# Mutating a minibinder against a CBS domain-containing protein

The target is a CBS domain-containing protein.

Target sequence: MAVAHILRQKGAAVITVRPADSVQSIVDTLARHRIGAVVVVDEAGAIAGIVSERDVVRAMAGDLAGVASRTAGDIMTTKVVTCTPADSEADLMQMMTESRIRHLPVVANGRLAGMVSIGDVVKLRIETMEAEADQMKSYIASAG

Starting binder: MLSFDELEELAKEQFKDNGELAKIFEKIIEIIKELFDEGNDDDQEAARELFEELIEIVKKAAQ

In silico complex, binder last:
């Protein structure tokens, strides 16, 4: 399963922030974990939104003097497209490219299970193609 | 043409009296640079757009 594979490679931890978390806390989190977006969850664990590097820059452009006092709730994208563990690599690629979405929260059993980036999907596709190519090259070499 | 390191230094000097804002710039530049260095073609295009936007933000603040 493409989504499950990606999540295993990234680790088990689901990295989230709360609506009241500051922009400074958000950028620290993004940098520390080397990720481009975090999911904003409420007290119940429900998805409230997503904050990406683009959301932060947009907030800086809109009110630079006030950005340090802004929160995740103030700057987040609230219309969040999600995926499931059942989604294929091709499904993910199509959803992300057609809608220009670079980050997809993963929902499993009604709960947030992780995040998939376009870079994760591309990396998985390259790894798959390299494995297939190596298998074919080995097969051909042993046959000659 | 400005590099990521030059933008970082420019922002550090511009916002030296506002430590919170200076740190936000430092971290967001780092995030965007990684997106450019590690990303695919779409990620690199997004990083370039955000980089240009950061340049404009710093220029406006300097006026």
């Amino acid at each position: 399963m493409a989504v499950a594979h990606i999540l295993r490679q990234k680790g088990a931890a689901v990295i989230t922030v709360r609506p009241a978390d500051s922009v400074q806390s958000i950028v620290d989190t993004l940098a520390r974990h080397r990720i481009g977006a975090v999911v904003v969850v409420d007290e119940a664990g429900a998805i409230a939104g997503i904050v990406s590097e683009r959301d932060v820059v947009r907030a800086m452009a809109g009110d630079l003097a006030g950005v340090a006092s802004r929160t995740a709730g103030d700057i987040m994208t609230t219309k969040v497209v999600t995926c499931t563990p059942a989604d294929s690599e091709a499904d993910l690629m199509q959803m992300m490219t057609e809608s220009r979405i670079r980050h997809l929260p993963v929902v499993a059993n009604g709960r947030l299970a992780g995040m998939v980036s376009i870079g994760d999907v591309v990396k998985l596709r390259i790894e798959t193609m390299e494995a297939e190519a190596d298998q074919m090259k080995s097969y051909i070499a042993s046959a000659g | 043409m400005l590099s990521f390191d030059e933008l970082e230094e420019l922002a550090k000097e511009q916002f030296k009296d506002n430590g919170e804002l200076a740190k936000i710039f430092e971290k967001i530049i780092e995030i965007i640079k990684e997106l450019f260095d590690e990303g695919n073609d779409d990620d690199q295009e997004a990083a370039r757009e955000l980089f240009e936007e950061l340049i404009e933000i710093v220029k406006k603040a300097a006026q």

All structures here, and every gain, loss or tie in affinity, were computed rather than measured.

## I28->S, L50->E, E53->D

Predicted affinity decreased sharply, and no reliable pose emerged. Binder I28, on helix 2, had rested against target E53, V56, V57 and M60. On helix 3, binder L50 and E53 had both touched target V57. Small or charged replacements probably covered this largely hydrophobic patch poorly.

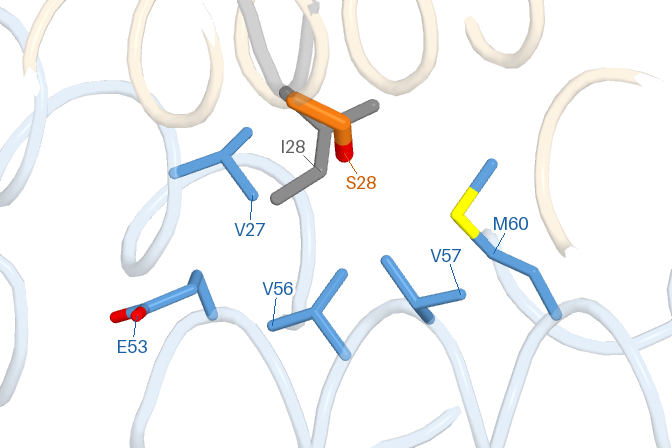
I28->S overlaid on the earlier pose by target V56, V57 and M60, with the old side chain gray, the new one orange and target residues blue. The close-ups each come from a single predicted structure, whose polar contacts are dashed; some don't hold up in repeat predictions, and the text doesn't count them.

## L50->I, A61->V

This mutant came out far behind the starting design in the prediction, with no dependable placement. Binder L50 had lain against target E53, R54 and V57, while binder A61 only grazed target L64. Both replacements were hydrophobic but beta-branched, which may have hurt the fit or stability of helix 3.

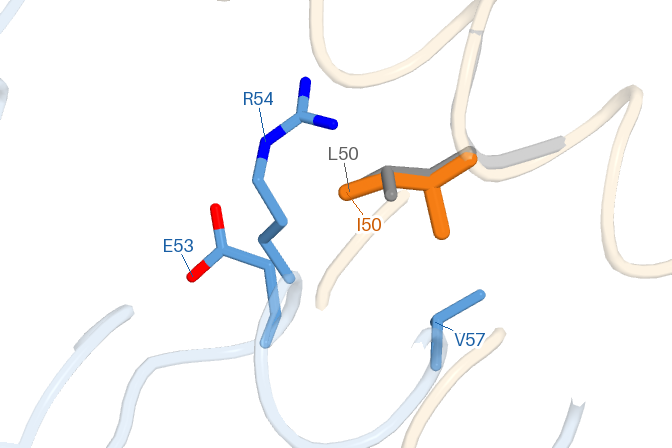
L50->I overlaid on the earlier pose beside target E53, R54 and V57.

## I28->R, E34->Q

The calculation strongly disfavored this pair and left the pose uncertain. Binder position 28 brought a long, charged side chain to the patch around target V56 and M60. Binder E34 also lost the charge behind its salt bridge to target R34. Either could have contributed.

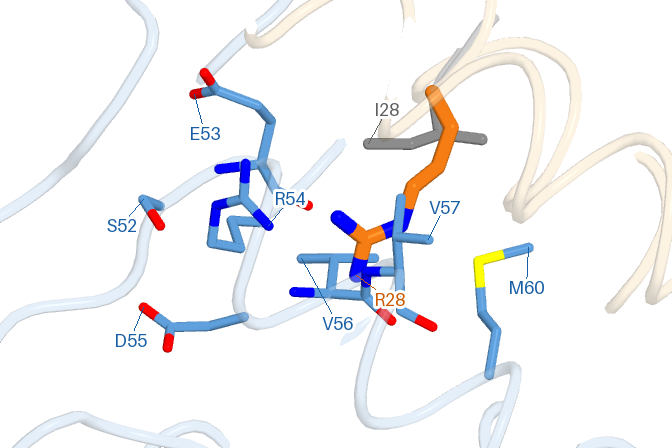
I28->R overlaid on the earlier pose near target E53, V56, V57 and M60.

## F25->R, I28->L

Predicted affinity fell steeply, without a trustworthy pose. Binder F25, on helix 2, had covered target M60 and L64, two nonpolar side chains with little to offer arginine. That looked like the harsher substitution, although this mutant could not separate it from I28->L.

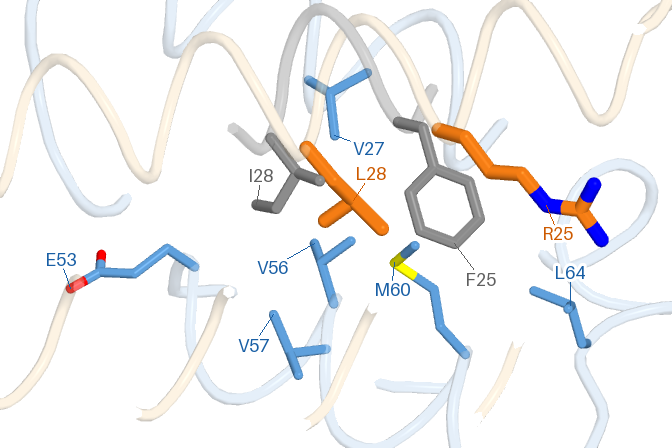
I28->L and F25->R overlaid on the earlier pose near target V56, M60 and L64.

## L21->V, E49->R

The mutant finished well behind in the prediction and could not be placed reliably. Binder L21, on helix 2, had touched target L64, and valine has a shorter reach. Binder E49, on helix 3, had formed a salt bridge with target R54, which arginine cannot reproduce.

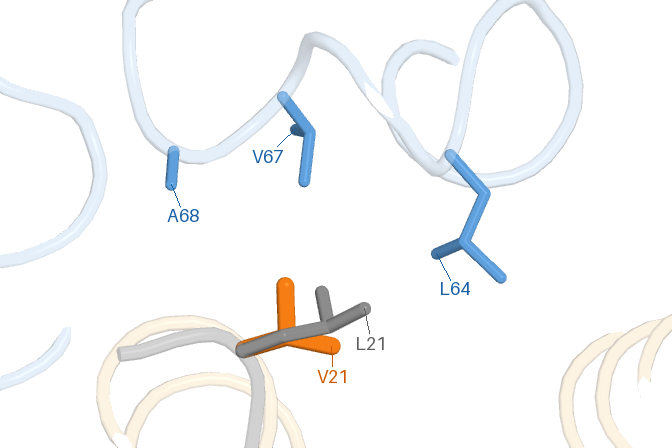
L21->V overlaid on the earlier pose near target L64, V67 and A68.

## D43->E, L50->A, E53->S

These mutations were heavily disfavored by the calculation, and the binding mode was unresolved. Binder D43, early in helix 3, had paired with target R102, and glutamate preserved its charge. Binder positions 50 and 53 both shrank, plausibly uncovering target V57.

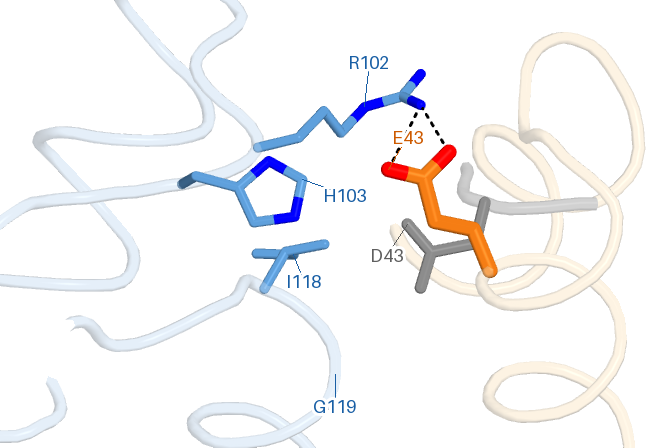
D43->E near target R102, H103 and I118.

## I24->Y, I31->T, I57->L

There was a large decrease in predicted affinity, with no convincing pose. Binder I24 had contacted target Q24, M60 and A68; binder I31, target V27, L30 and A31; and binder I57, target M60, A61 and L64. Added bulk, added polarity and altered branching could each have disturbed these mostly nonpolar contacts.

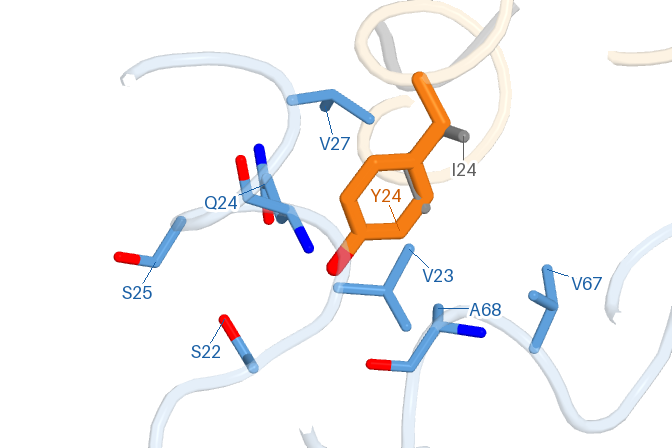
I24->Y overlaid on the earlier pose near target V23, Q24 and A68.

## E26->V, E38->Q

Predicted affinity increased, and this mutant replaced the starting design as the current lead. Neither helix 2 position held a steady target contact before or after, and binder I24 lost its contact with target M60, so the contacts did not explain the gain. Removing two negative charges may have helped indirectly.

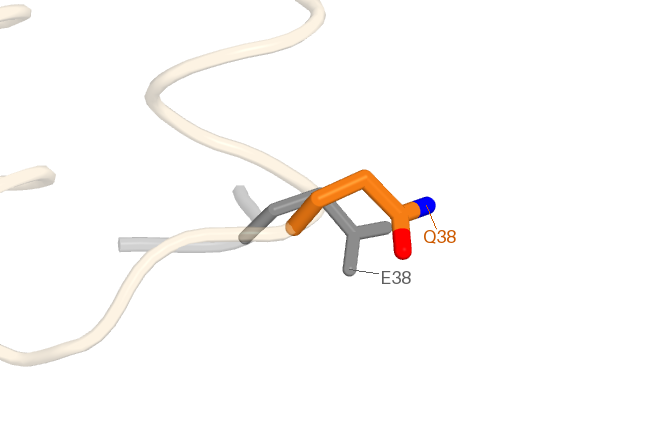
E38->Q, with no target residue close enough to be drawn.

## D42->E, E53->K

The prediction put this mutant far behind the current lead, in a different pose. Binder position 42 traded a salt bridge with target R102 for hydrogen bonds to target H103 and the backbone of target G36. Binder position 53 left target V57 for I126 and a salt bridge with E130. These new contacts apparently did not make up for leaving the original arrangement.

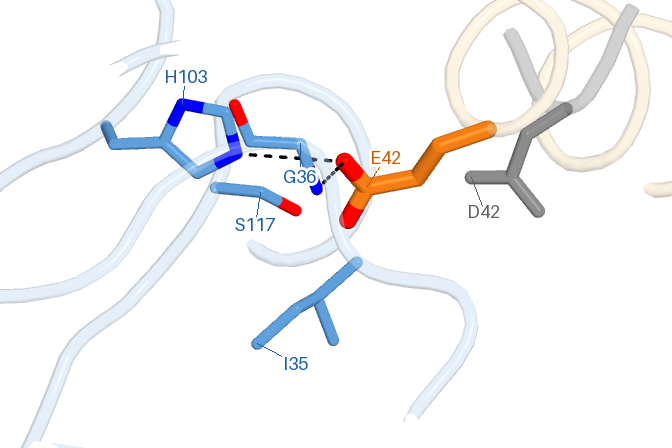
D42->E near target G36 and H103, with the old binder overlaid on the new pose.

## K23->R, I31->Y

The calculation disfavored this pair by a wide margin. Binder R23 and K27 gained salt bridges to target D28. Binder Y31, however, left target V27, L30 and A31 for G36 and E53, hydrogen bonding to the latter. Binder I28 also lost target V57 and M60, suggesting that the bulky ring displaced useful hydrophobic packing.

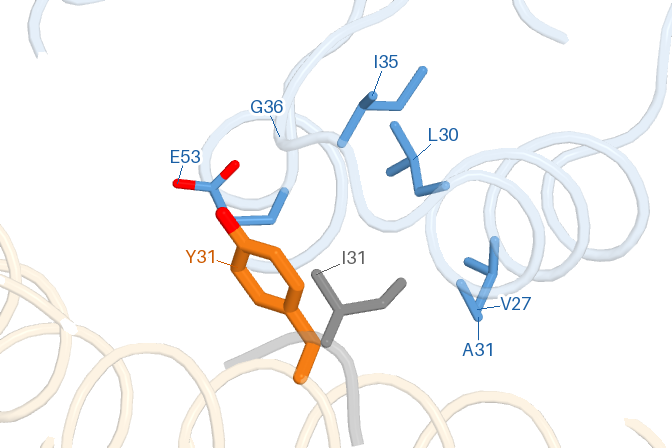
I31->Y among target V27, L30, A31, G36 and E53.

## I24->D, D43->R, L54->R

Predicted affinity dropped steeply, and no pose was credible. In the current lead, binder I24 touched target V23, Q24 and A68, and binder L54 touched target V57 and M60. Both hydrophobic residues became charged, while binder position 43 took on the same charge as its former partner, target R102. All three were plausible liabilities.

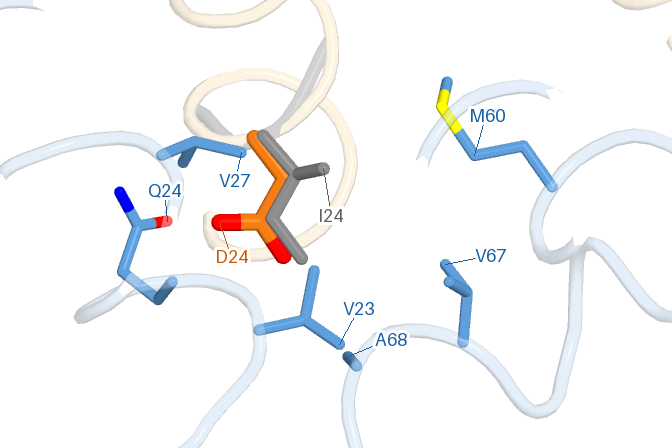
I24->D overlaid on the earlier pose near target V23, Q24 and A68.

## K23->R, E34->M

Predicted affinity was essentially unchanged, so the current lead stayed. Binder position 23 still only brushed target Q24. Binder M34 settled against target R34 and I35, where glutamate had only skimmed R34, without evident benefit. The tolerance of K23->R here pointed toward I31->Y as the problem in the earlier pair.

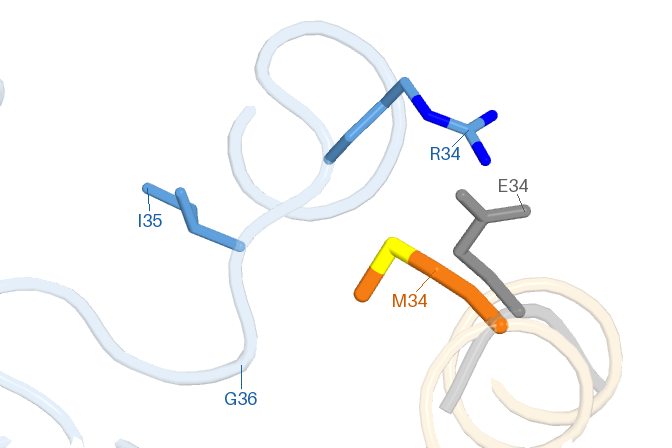
E34->M beside target R34, I35 and G36.

## L21->V, N40->D, E49->D

This combination came out behind in the prediction. Binder V21 kept its contact with target L64. In the binder's loop, D40 gave up target V122 and only grazed R102, while the shorter binder D49 no longer bridged to target R54. Those losses may have added up, but neither was isolated.

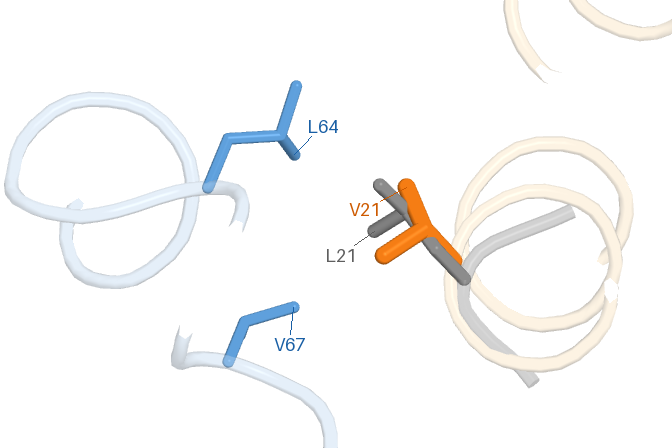
L21->V near target L64 and V67.

## I31->L, E49->K

Predicted affinity decreased greatly. Binder L31 retained target L30 but lost V27 and A31, suggesting that shape mattered as well as hydrophobicity. Binder K49 gave up the salt bridge with target R54 and sat near the like-charged target R100. Binder L50 also lost contact with target E53.

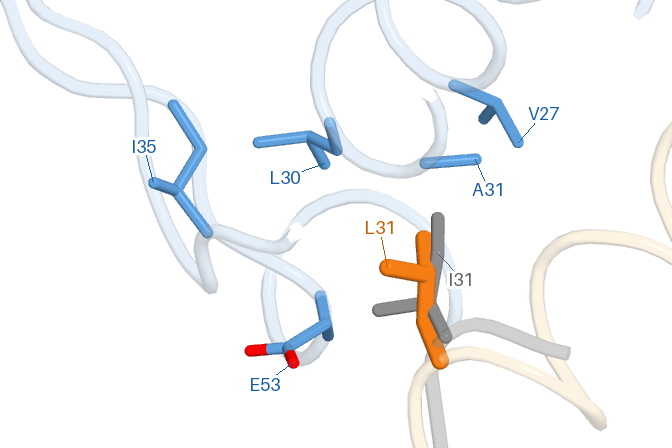
I31->L near target V27, L30 and A31.

## I28->L, D42->Y, D43->S

The calculation favored this mutant, and it became the current lead. Binder D42 and D43 both gave up salt bridges with target R102. Instead, binder Y42 lay against target M93, T97, I118 and V122, binder A46 met target R102, and binder S43 had no lasting contact. Binder L28 kept target V56 and M60, gained V27, and lost E53 and V57.

An aromatic ring covering a mostly nonpolar patch was the likeliest source of the gain, though no mutant isolated it. The acceptance of L28 also cast more suspicion on F25->R in the earlier pair.

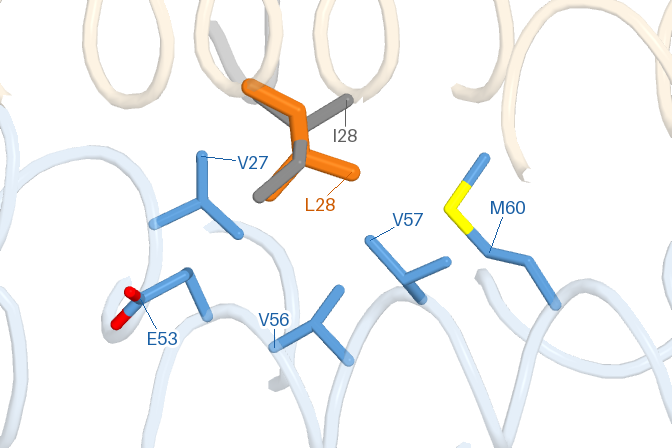
I28->L among target V27, E53, V56, V57 and M60.

## L28->V, E49->R

The mutant came out about level in the prediction and was not kept. Binder V28 held target V27 and M60 but lost V56, and binder R49 had no persistent contact. The salt bridge to target R54 therefore seemed dispensable in this background, which cautioned against blaming earlier losses on binder position 49 alone.

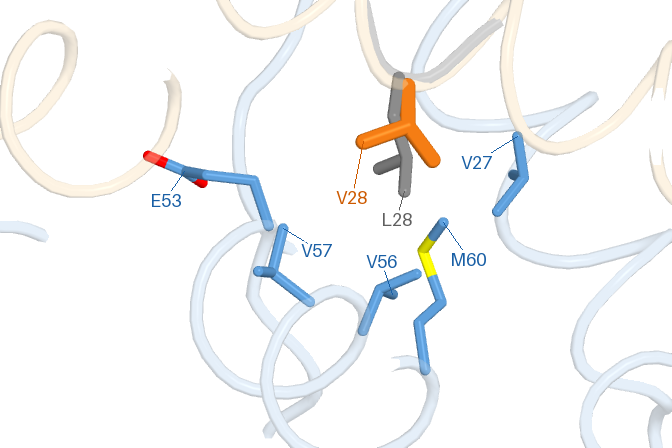
L28->V near target V27, V56 and M60.

## E20->R, I24->L, L50->F

A large drop in predicted affinity followed. Binder R20 hydrogen bonded to the backbone of target A68, which glutamate had only brushed. Binder L24 kept target Q24 and M60 but exchanged A68 for V23 and V27. Binder F50 kept target E53 and R54 but lost V57, a possible cause shared with other mutants that altered this leucine.

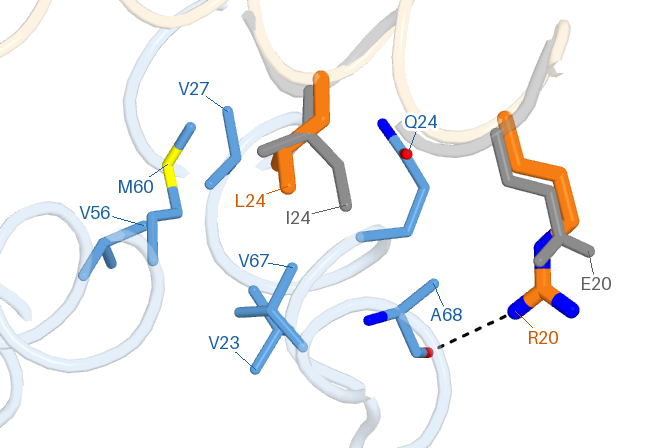
I24->L and E20->R near target V23, Q24, V27, M60 and A68.

## F15->L, I31->V, N40->D

The calculation was roughly indifferent, leaving the current lead in place. On helix 1, binder L15 lost the contact phenylalanine had made with target L64. Binder V31 preserved target L30 and A31, and binder D40 stayed against target V122. Binder L28 picked up target E53 and V57, perhaps offsetting the loss.

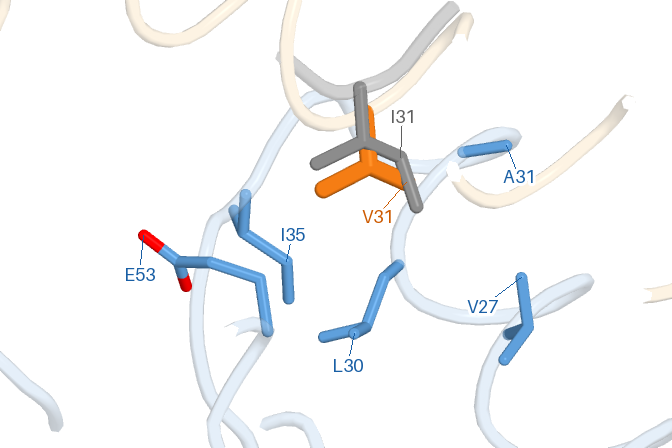
I31->V near target V27, L30 and A31.

## What the target wants from a binder

The best design carried E26->V, I28->L, E38->Q, D42->Y and D43->S. It came out ahead of the starting design in the prediction, with a confidently modelled interface.

Final binder: MLSFDELEELAKEQFKDNGELAKIFVKLIEIIKELFDQGNDYSQEAARELFEELIEIVKKAAQ

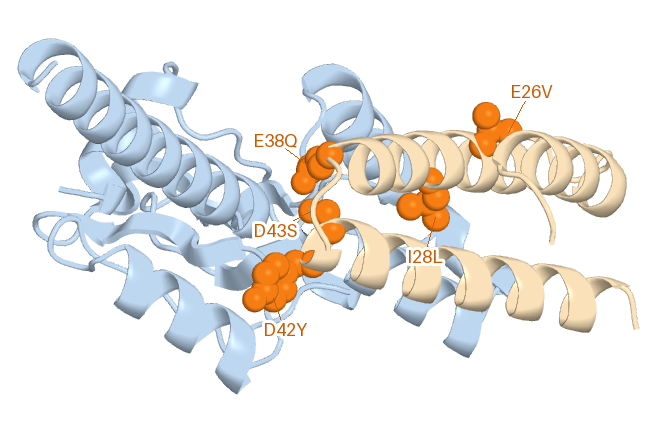
The final complex, with the target pale blue, the binder pale orange and side chains that differ from the start as orange spheres.

The predictions favor hydrophobic coverage of target V27, L30, A31, V56, V57, M60 and L64, supplied mainly by binder L21, I24, F25, L28, I31, L50, L54 and I57. Position 28 accommodated isoleucine, leucine or valine. Position 31 accommodated isoleucine or valine, whereas mutants with threonine, leucine or tyrosine there fell far behind. So did every mutant that replaced binder I24, L50 or E53, though always alongside other mutations.

At binder position 42, the favored design placed tyrosine against target M93, T97, I118 and V122, with serine at 43. Salt bridges seemed more negotiable, since binder positions 34, 42, 43 and 49 could all lose their acids in mutants that tied or improved. Neutral residues at binder positions 26 and 38 were also favored as a pair, for reasons the contacts left unclear.

The predictions argue against putting charges at binder positions 24, 25, 28, 50 and 54, adding bulky rings at 24, 31 or 50, and trading hydrophobic contact for extra hydrogen bonds.